Side-chain swaps in a minibinder against a Nonomuraea STAS domain

A leucine on one of the target's helices, close to a histidine and a mix of charged side chains, is the landmark of this site. The target is a STAS domain-containing protein from Nonomuraea, and the binder is a helical minibinder of 74 residues. All structures and binding changes here are computed, reflecting how favorably a prediction rates each variant's interface, and none is measured.

Target sequence: MRSGLRIDTIRHLHCTVLRASGDLDHAGRERFSSCLNAVWNWSQGPVLVFDLGDLDFYDSSVIGVLAMAMQRMEDEDADGRIIVVRPSRHLLEVLRLTDLLSRVELRGSVEEAVAELTLEAEAPATCSRSSRRR

Starting binder: NSSSKKAERVIKKLKEKLSQSRSPEEELENLRHAMDVIEFMIDMLREKGDDPEEIRKLENLYNALREEYDRKAQ

Predicted complex (target, then binder):
């Protein structure tokens, strides 16, 4: 399949959604990284939602993109969050083997993630999320 | 040096998972997982720095796993 990688970026008030479709391999990795850099806003720590359910193929490149986001959050001491929507069973196992699974949040849909983030932003000032710890 | 300890722990988990394969299908799946993890580790080392000894070691491991995968997949 030669459809290549398509990345749609959707900005919400409380997060940025990156929806990937097509094939994510080494050839598409640089494009995904460039998109991530373009949406990276450091004033408040990024909340990134990765929707991976429409990828036809991916290899280690998706792990690399997630790890790069995690590393950048740590390097910049950002209080950010990485939410993954519709990961494959293969991706989840690779995340577990690399000890990265605990560093992402899993949701069933983008709509669920956005709704939850909106409710959290409107709640009284209590920190119910583990944003202090990794 | 500290990333070397993390890499060794990951490699140990990969070997353990491979030895626990219970079917030909699971064996191929576990080999594919291992190859993806090793490739990720190589990519991270290339981005962060220059540890050519570690990279060569991982590349040799990747190639060995790929040969085993190809042999079992035919």
């Amino acid at each position: 399949m030669r459809s290549g990688l398509r990345i749609d970026t959707i900005r919400h008030l409380h997060c940025t959604v990156l929806r990937a479709s097509g094939d994510l391999d080494h050839a598409g990795r640089e494009r995904f990284s460039s998109c991530l850099n373009a949406v990276w806003n450091w004033s408040q720590g990024p909340v990134l939602v990765f929707d991976l359910g429409d990828l036809d193929f991916y290899d280690s490149s998706v792990i690399g993109v997630l790890a790069m986001a995690m590393q950048r959050m740590e390097d910049e001491d950002a209080d950010g969050r990485i939410i993954v929507v519709r990961p494959s069973r293969h991706l989840l196992e690779v995340l577990r083997l690399t000890d990265l699974l605990s560093r992402v949040e899993l949701r069933g849909s983008v709509e669920e993630a956005v709704a939850e983030l909106t409710l959290e932003a409107e709640a009284p000032a209590t920190c119910s999320r583990s944003s202090r710890r990794r | 040096n500290s990333s070397s300890k993390k890499a060794e722990r990951v490699i140990k988990k990969l070997k353990e998972k491979l030895s626990q394969s219970r079917s030909p299908e699971e064996e191929l799946e576990n080999l594919r997982h291992a190859m993806d993890v090793i490739e990720f580790m190589i990519d991270m080392l290339r981005e962060k720095g220059d540890d050519p000894e570690e990279i060569r070691k991982l590349e040799n491991l990747y190639n060995a796993l790929r040969e085993e995968y190809d042999r079992k997949a035919q």

The leucine is target Leu97, and binder Lys13, Leu14 and Val37 initially rest against it. The binder's first helix reaches target Glu93 and Asp99, while its second runs from target Arg89 and His90 across a nonpolar patch to Arg29. Every swap is in the binder, and each variant is compared with the current lead, at first the starting design.

E29R with M44F is predicted to impair binding severely, and no reliable bound arrangement emerges. Binder Glu29 forms a salt bridge with target Arg89, whereas Met44 only grazes target Ala67. An arginine at 29 would face a like charge, a plausible cause, although the bulkier Phe44 may contribute.

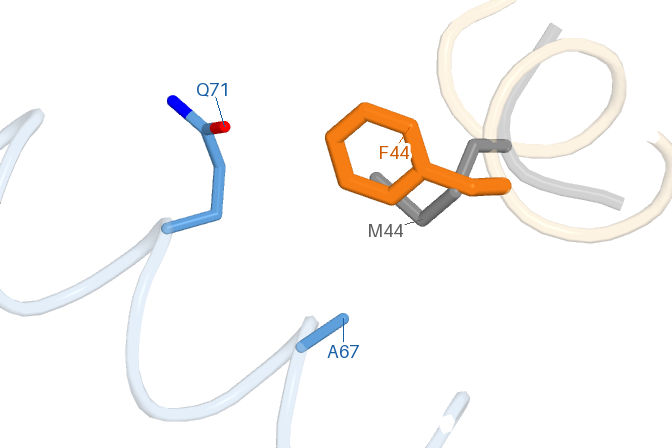
M44F beside target Ala67 and Gln71, with the old side chain gray, the new one orange and target residues blue. Here and below, any dashes link polar atoms that lie close in one sampled model; a bond that most other predictions lack is treated as absent in the text.

K13R with E39H leaves expected affinity about the same. Binder Arg13 keeps the lysine's packing on target Leu97 and salt bridge to Asp99, adding a hydrogen bond to the Leu97 backbone. His39 removes a negative charge near target Asp59 but gives up most of the glutamate's contact with His26 and Ser60. These effects may offset each other.

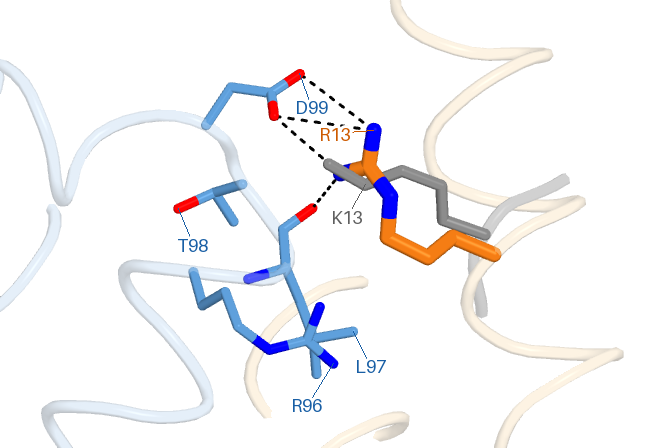
K13R beside target Arg96, Leu97, Thr98 and Asp99.

With R32S and H33D, the modelled interface holds roughly steady. Binder position 32 only brushes target His90, as either arginine or serine. Asp33 retains the histidine's hydrogen bond to His90, loses its packing on target Glu93 and gains a salt bridge with Arg89, which is not enough to displace the current lead.

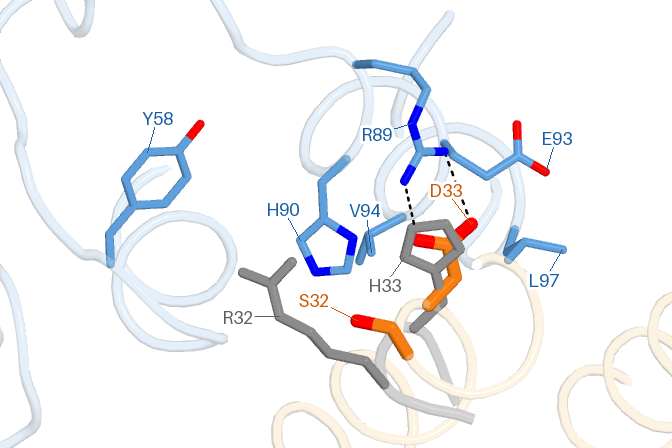
H33D and R32S near target Arg89, His90 and Glu93.

E29K with R32H is expected to reduce affinity sharply, leaving the binder's placement uncertain. Binder Arg32 has little contact to lose, but Lys29 replaces the acid paired with target Arg89. A second positive residue at 29 strengthens the case for repulsion, though neither is tested alone.

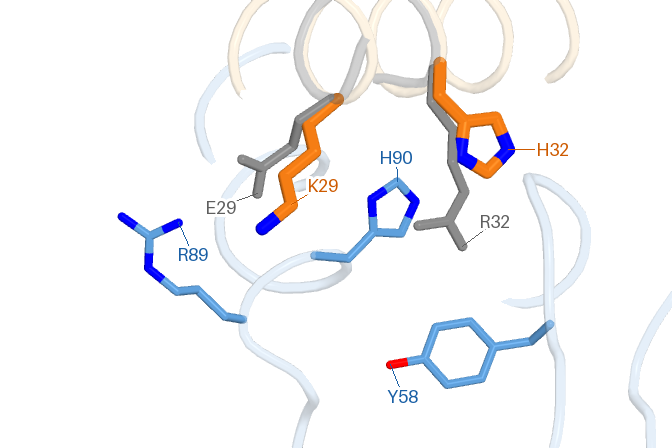
R32H and E29K laid onto the earlier design's pose, near target Tyr58, Arg89 and His90.

The modelled interface deteriorates badly with H33S and D36Y, and no dependable complex results. Binder His33 and Asp36 both hydrogen-bond to target His90. Serine may be too short to reach it, and tyrosine too large to take the aspartate's place.

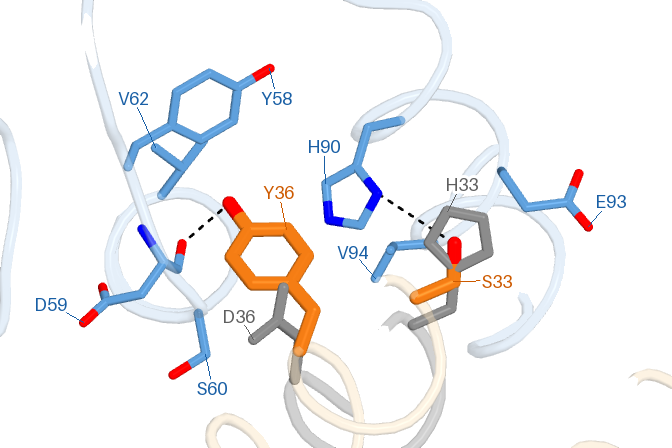
D36Y and H33S near target Asp59, Ser60, His90 and Glu93.

R9Y with D43E is predicted to impair binding heavily, with no trustworthy docking. The swaps disturb separate salt bridges, from binder Arg9 to target Asp99 and from binder Asp43 to target Arg29. Tyrosine drops the charge, while glutamate keeps it on a longer side chain, and their effects cannot be separated.

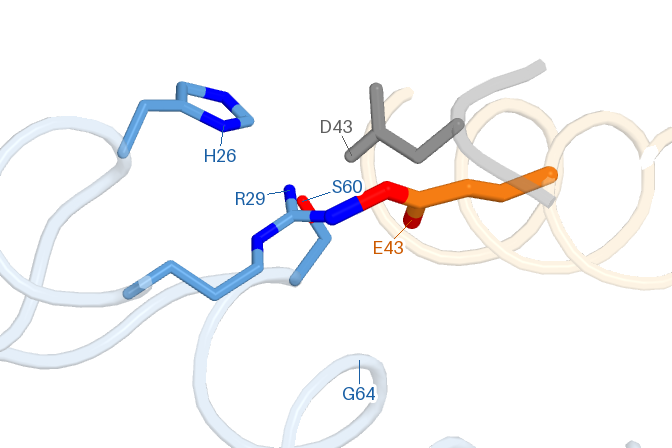
D43E beside target His26, Arg29, Ser60 and Gly64.

For H33R with D36K, expected affinity falls steeply and the binding geometry is unresolved. Both binder residues that hydrogen-bond to target His90 become long and positive. That charge probably suits the neighborhood of target Arg89 poorly.

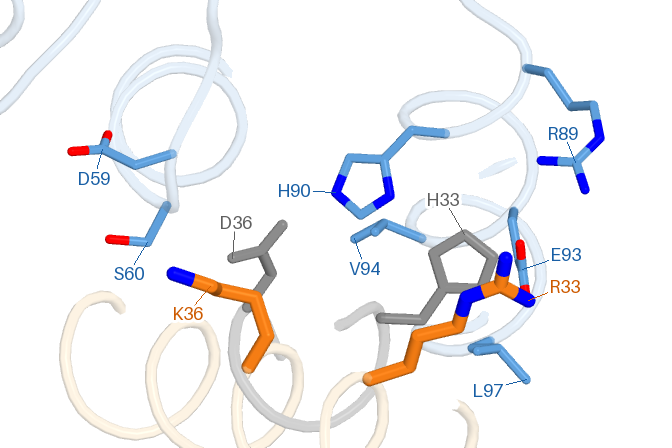
H33R and D36K near target Arg89, His90 and Glu93.

F40Y alone makes no appreciable difference to predicted binding. Binder Phe40 lies on the patch formed by target Ile63, Gly64, Ala67, Thr98 and Leu100. Tyrosine keeps this packing except at Leu100, suggesting that the ring does the work and the hydroxyl is tolerated.

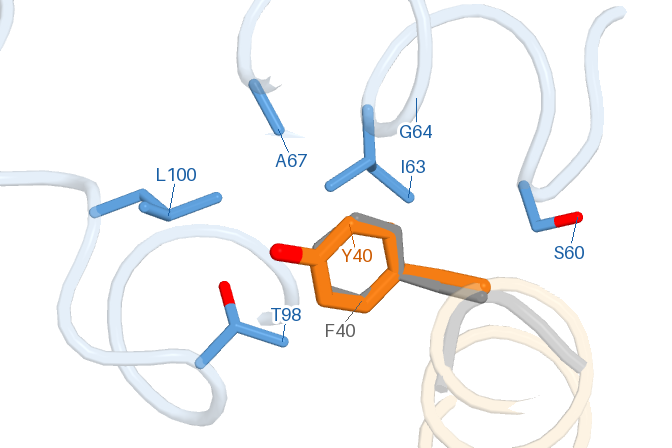
F40Y against target Ile63, Gly64, Ala67, Thr98 and Leu100.

D36N with E47Y is expected to reduce affinity greatly, and the binder has no secure placement. Binder Asp36 hydrogen-bonds to target His90, and Glu47 forms a salt bridge with target Arg29. Asparagine preserves shape but not charge, and tyrosine cannot form a salt bridge, so the loss of either acid could be responsible.

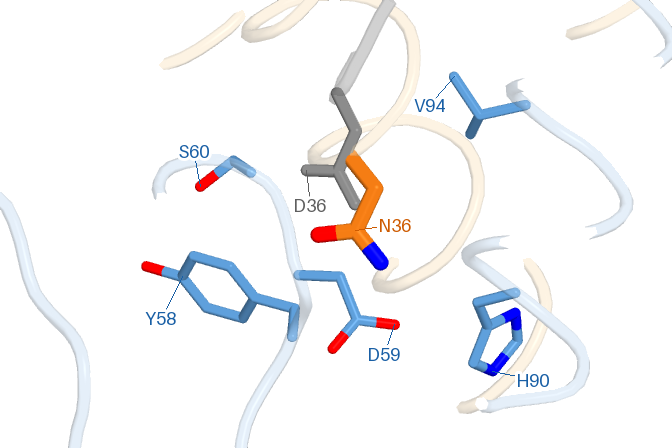
D36N near target Asp59, Ser60, His90 and Val94.

With R32S and V37T, the modelled interface deteriorates drastically and yields no credible bound structure. Binder Arg32 is peripheral, and serine there was tolerated alongside H33D, so suspicion falls on position 37. Val37 packs against target Val94, Leu97 and Thr98, where threonine would bring a hydroxyl into largely nonpolar surroundings.

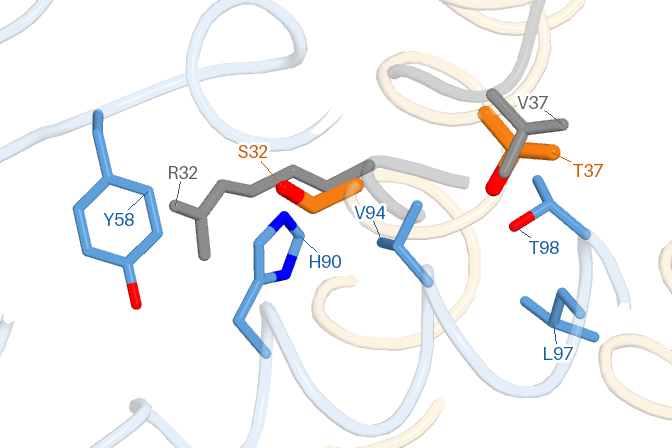
V37T and R32S near target His90, Val94, Leu97 and Thr98.

F40D with D43Q is predicted to impair binding profoundly, and no convincing complex forms. A small charged group replaces the binder's ring on the patch around target Ile63, while glutamine removes the charge that pairs Asp43 with target Arg29. Either change could be costly.

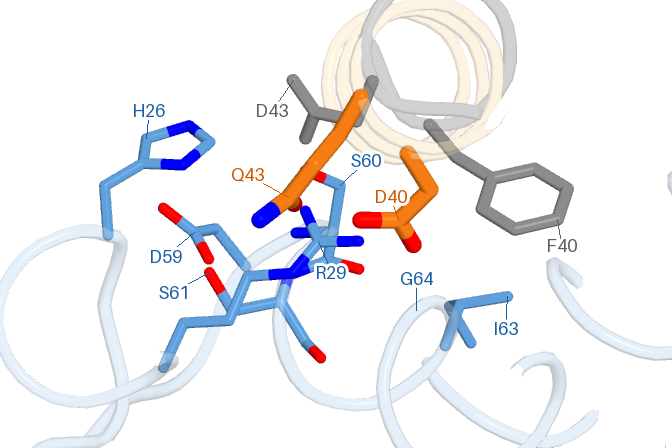
F40D and D43Q laid onto the earlier design's pose, near target Arg29, Ser60, Ile63 and Gly64.

H33D with F40Y is expected to enhance affinity, and this variant becomes the current lead. Binder Asp33 keeps the hydrogen bond to target His90 and adds a salt bridge with Arg89. Tyr40 covers the same patch as phenylalanine, this time including target Leu100. Both swaps appeared earlier in variants with little predicted change, so neither can take sole credit.

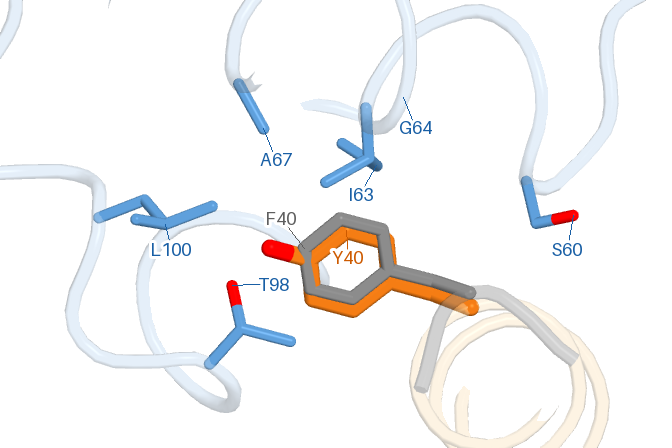
F40Y against target Ile63, Gly64, Ala67, Thr98 and Leu100.

V37L by itself is predicted to impair binding severely, leaving no reliable pose. Leucine is nonpolar like the binder's valine but reaches farther toward target Val94, Leu97 and Thr98. The likely problem is lack of room.

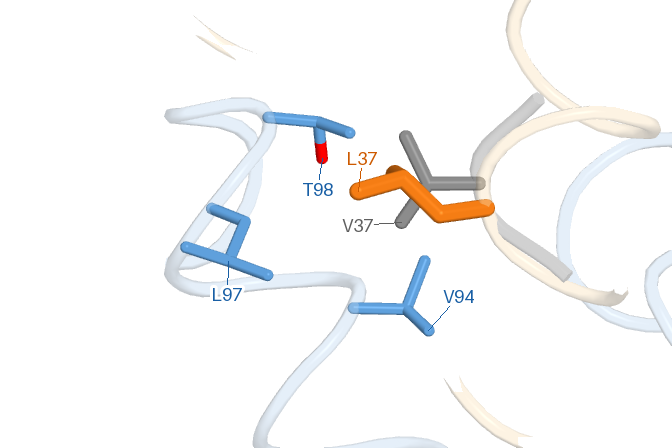
V37L facing target Val94, Leu97 and Thr98.

Under V37H, the modelled interface deteriorates sharply and the binder's position is again uncertain. Histidine is both larger and more polar than the valine that sits against target Val94, Leu97 and Thr98, consistent with a tight, nonpolar space.

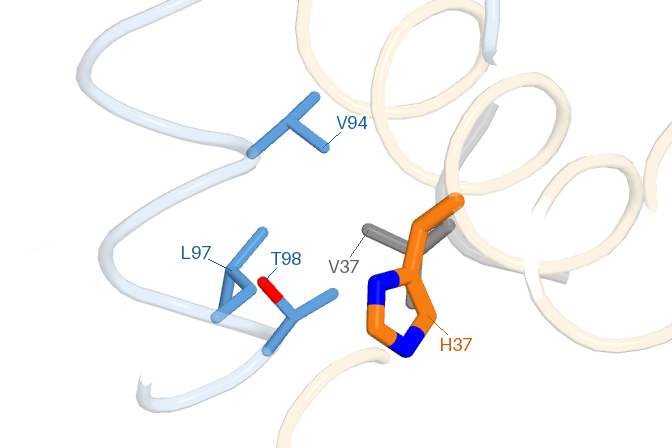
V37H laid onto the earlier design's pose, facing target Val94, Leu97 and Thr98.

K6Y is predicted to improve binding and joins the current lead. Lys6, on the binder's first helix, has no persistent target contact, whereas tyrosine packs on target Thr98 and hydrogen-bonds to its backbone. Extending the interface in this way apparently outweighs the loss of packing between binder Glu39 and target His26.

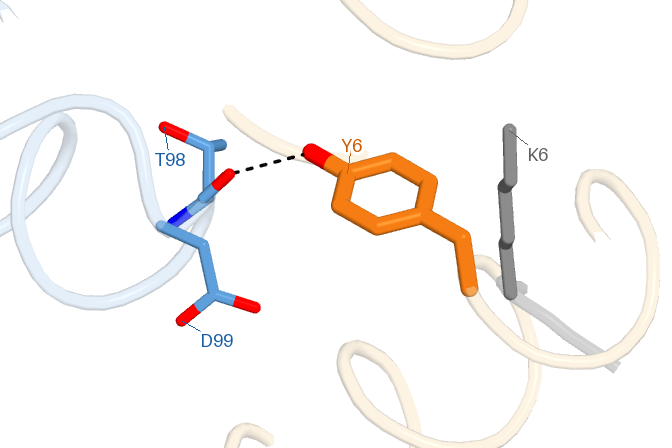
K6Y beside target Thr98 and Asp99.

V10S with R32Y is expected to reduce affinity substantially. Binder Val10 only grazes target Leu97, and serine hydrogen-bonds to that residue's backbone, while binder Lys13 loses its own bond there. Tyr32 turns a marginal contact into packing on target His90 and bonds to the Tyr58 backbone. These contacts do not explain so large a drop.

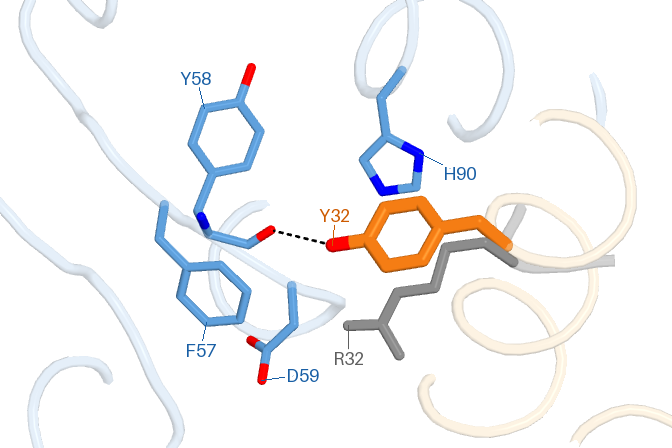
R32Y near target Phe57, Tyr58, Asp59 and His90.

E39Q with Y40W leaves the modelled interface essentially level. Binder Gln39 still packs on target Ser60, shedding both the glutamate's hydrogen bond to it and the like charge near Asp59. Trp40 retains target Ile63, Thr98 and Leu100 but loses Gly64 and Ala67, so the larger ring brings no extra coverage.

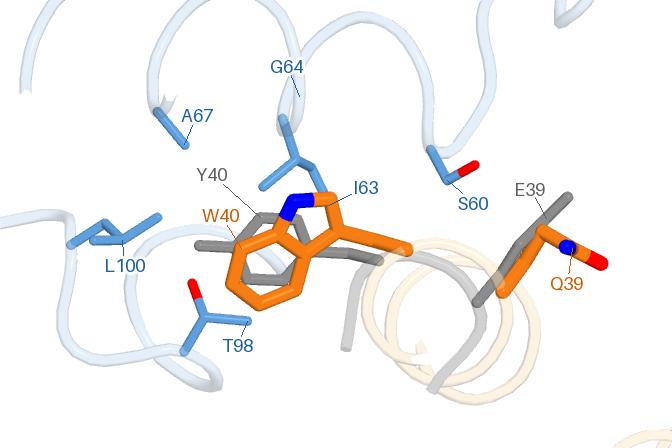
Y40W and E39Q near target Ser60, Ile63, Thr98 and Leu100.

Predicted binding is effectively unchanged by S21A. The position lies in a binder loop, and neither serine nor alanine makes lasting contact with the target. The swap is not retained.

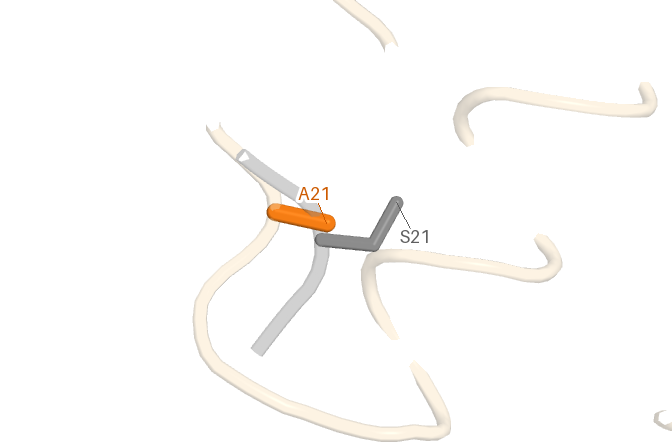
S21A, with no target residue close enough to be drawn.

The modelled interface improves with V37A and E39Q, and both are carried forward. Binder Ala37 keeps only Leu97 of the valine's target partners, and Gln39 stays on target Ser60 without placing a negative charge near Asp59. Around target Leu97, binder Val10 gains packing, Leu14 loses it, and Lys13 loses its backbone hydrogen bond. A smaller residue at 37 may let the helices settle differently, but relief of repulsion at 39 may also matter, and neither swap is isolated.

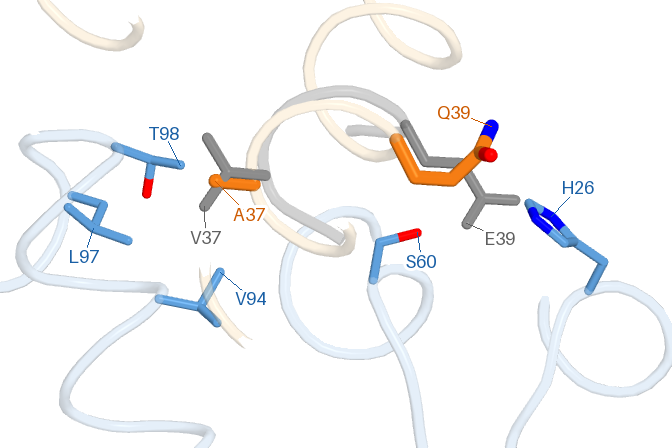
V37A and E39Q near target His26, Ser60, Val94, Leu97 and Thr98.

This variant is the best overall, carrying K6Y, H33D, V37A, E39Q and F40Y. Its interface is confidently modelled, and it is predicted to bind far better than the starting design.

Final binder: NSSSKYAERVIKKLKEKLSQSRSPEEELENLRDAMDAIQYMIDMLREKGDDPEEIRKLENLYNALREEYDRKAQ

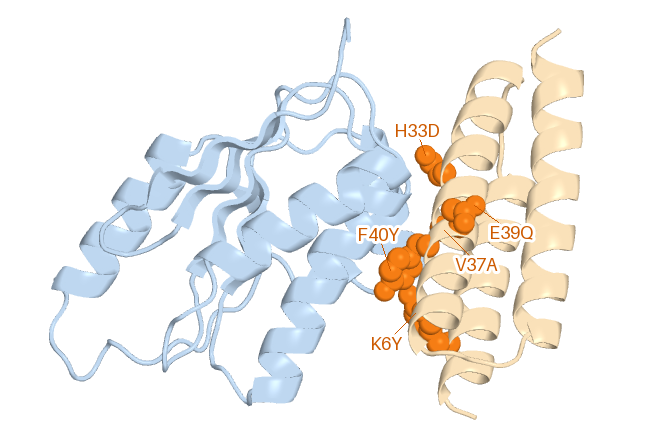
The whole final complex, with the target pale blue, the binder pale orange and side chains that differ from the start as orange spheres.

The predictions favor a binder with an aromatic ring at 40, covering the patch around target Ile63 and Leu100, and a small nonpolar residue at 37 against target Leu97. Alanine and valine both fit at 37. On the first helix, they favor Tyr6 reaching target Thr98, with Val10 against Leu97, Arg9 and Lys13 paired with Asp99, and Lys17 paired with Glu93.

Along the second helix, the predictions favor acids toward the target's arginines and His90. Binder Asp33 bridges to target Arg89, on which Glu29 now packs; Asp33 and Asp36 hydrogen-bond to His90; and Glu47 pairs with Arg29. Binder Asp43 ends up bonded to target Ser60, where neutral Gln39 also rests. Most of these preferences are inferred from paired swaps.

The clearest thing to avoid, according to the predictions, is a residue larger than valine at binder position 37. With less certainty, they also disfavor a polar group at 37, positive charge at 29, 33 or 36, loss of the acid at 36, and a small charged residue in place of the ring at 40.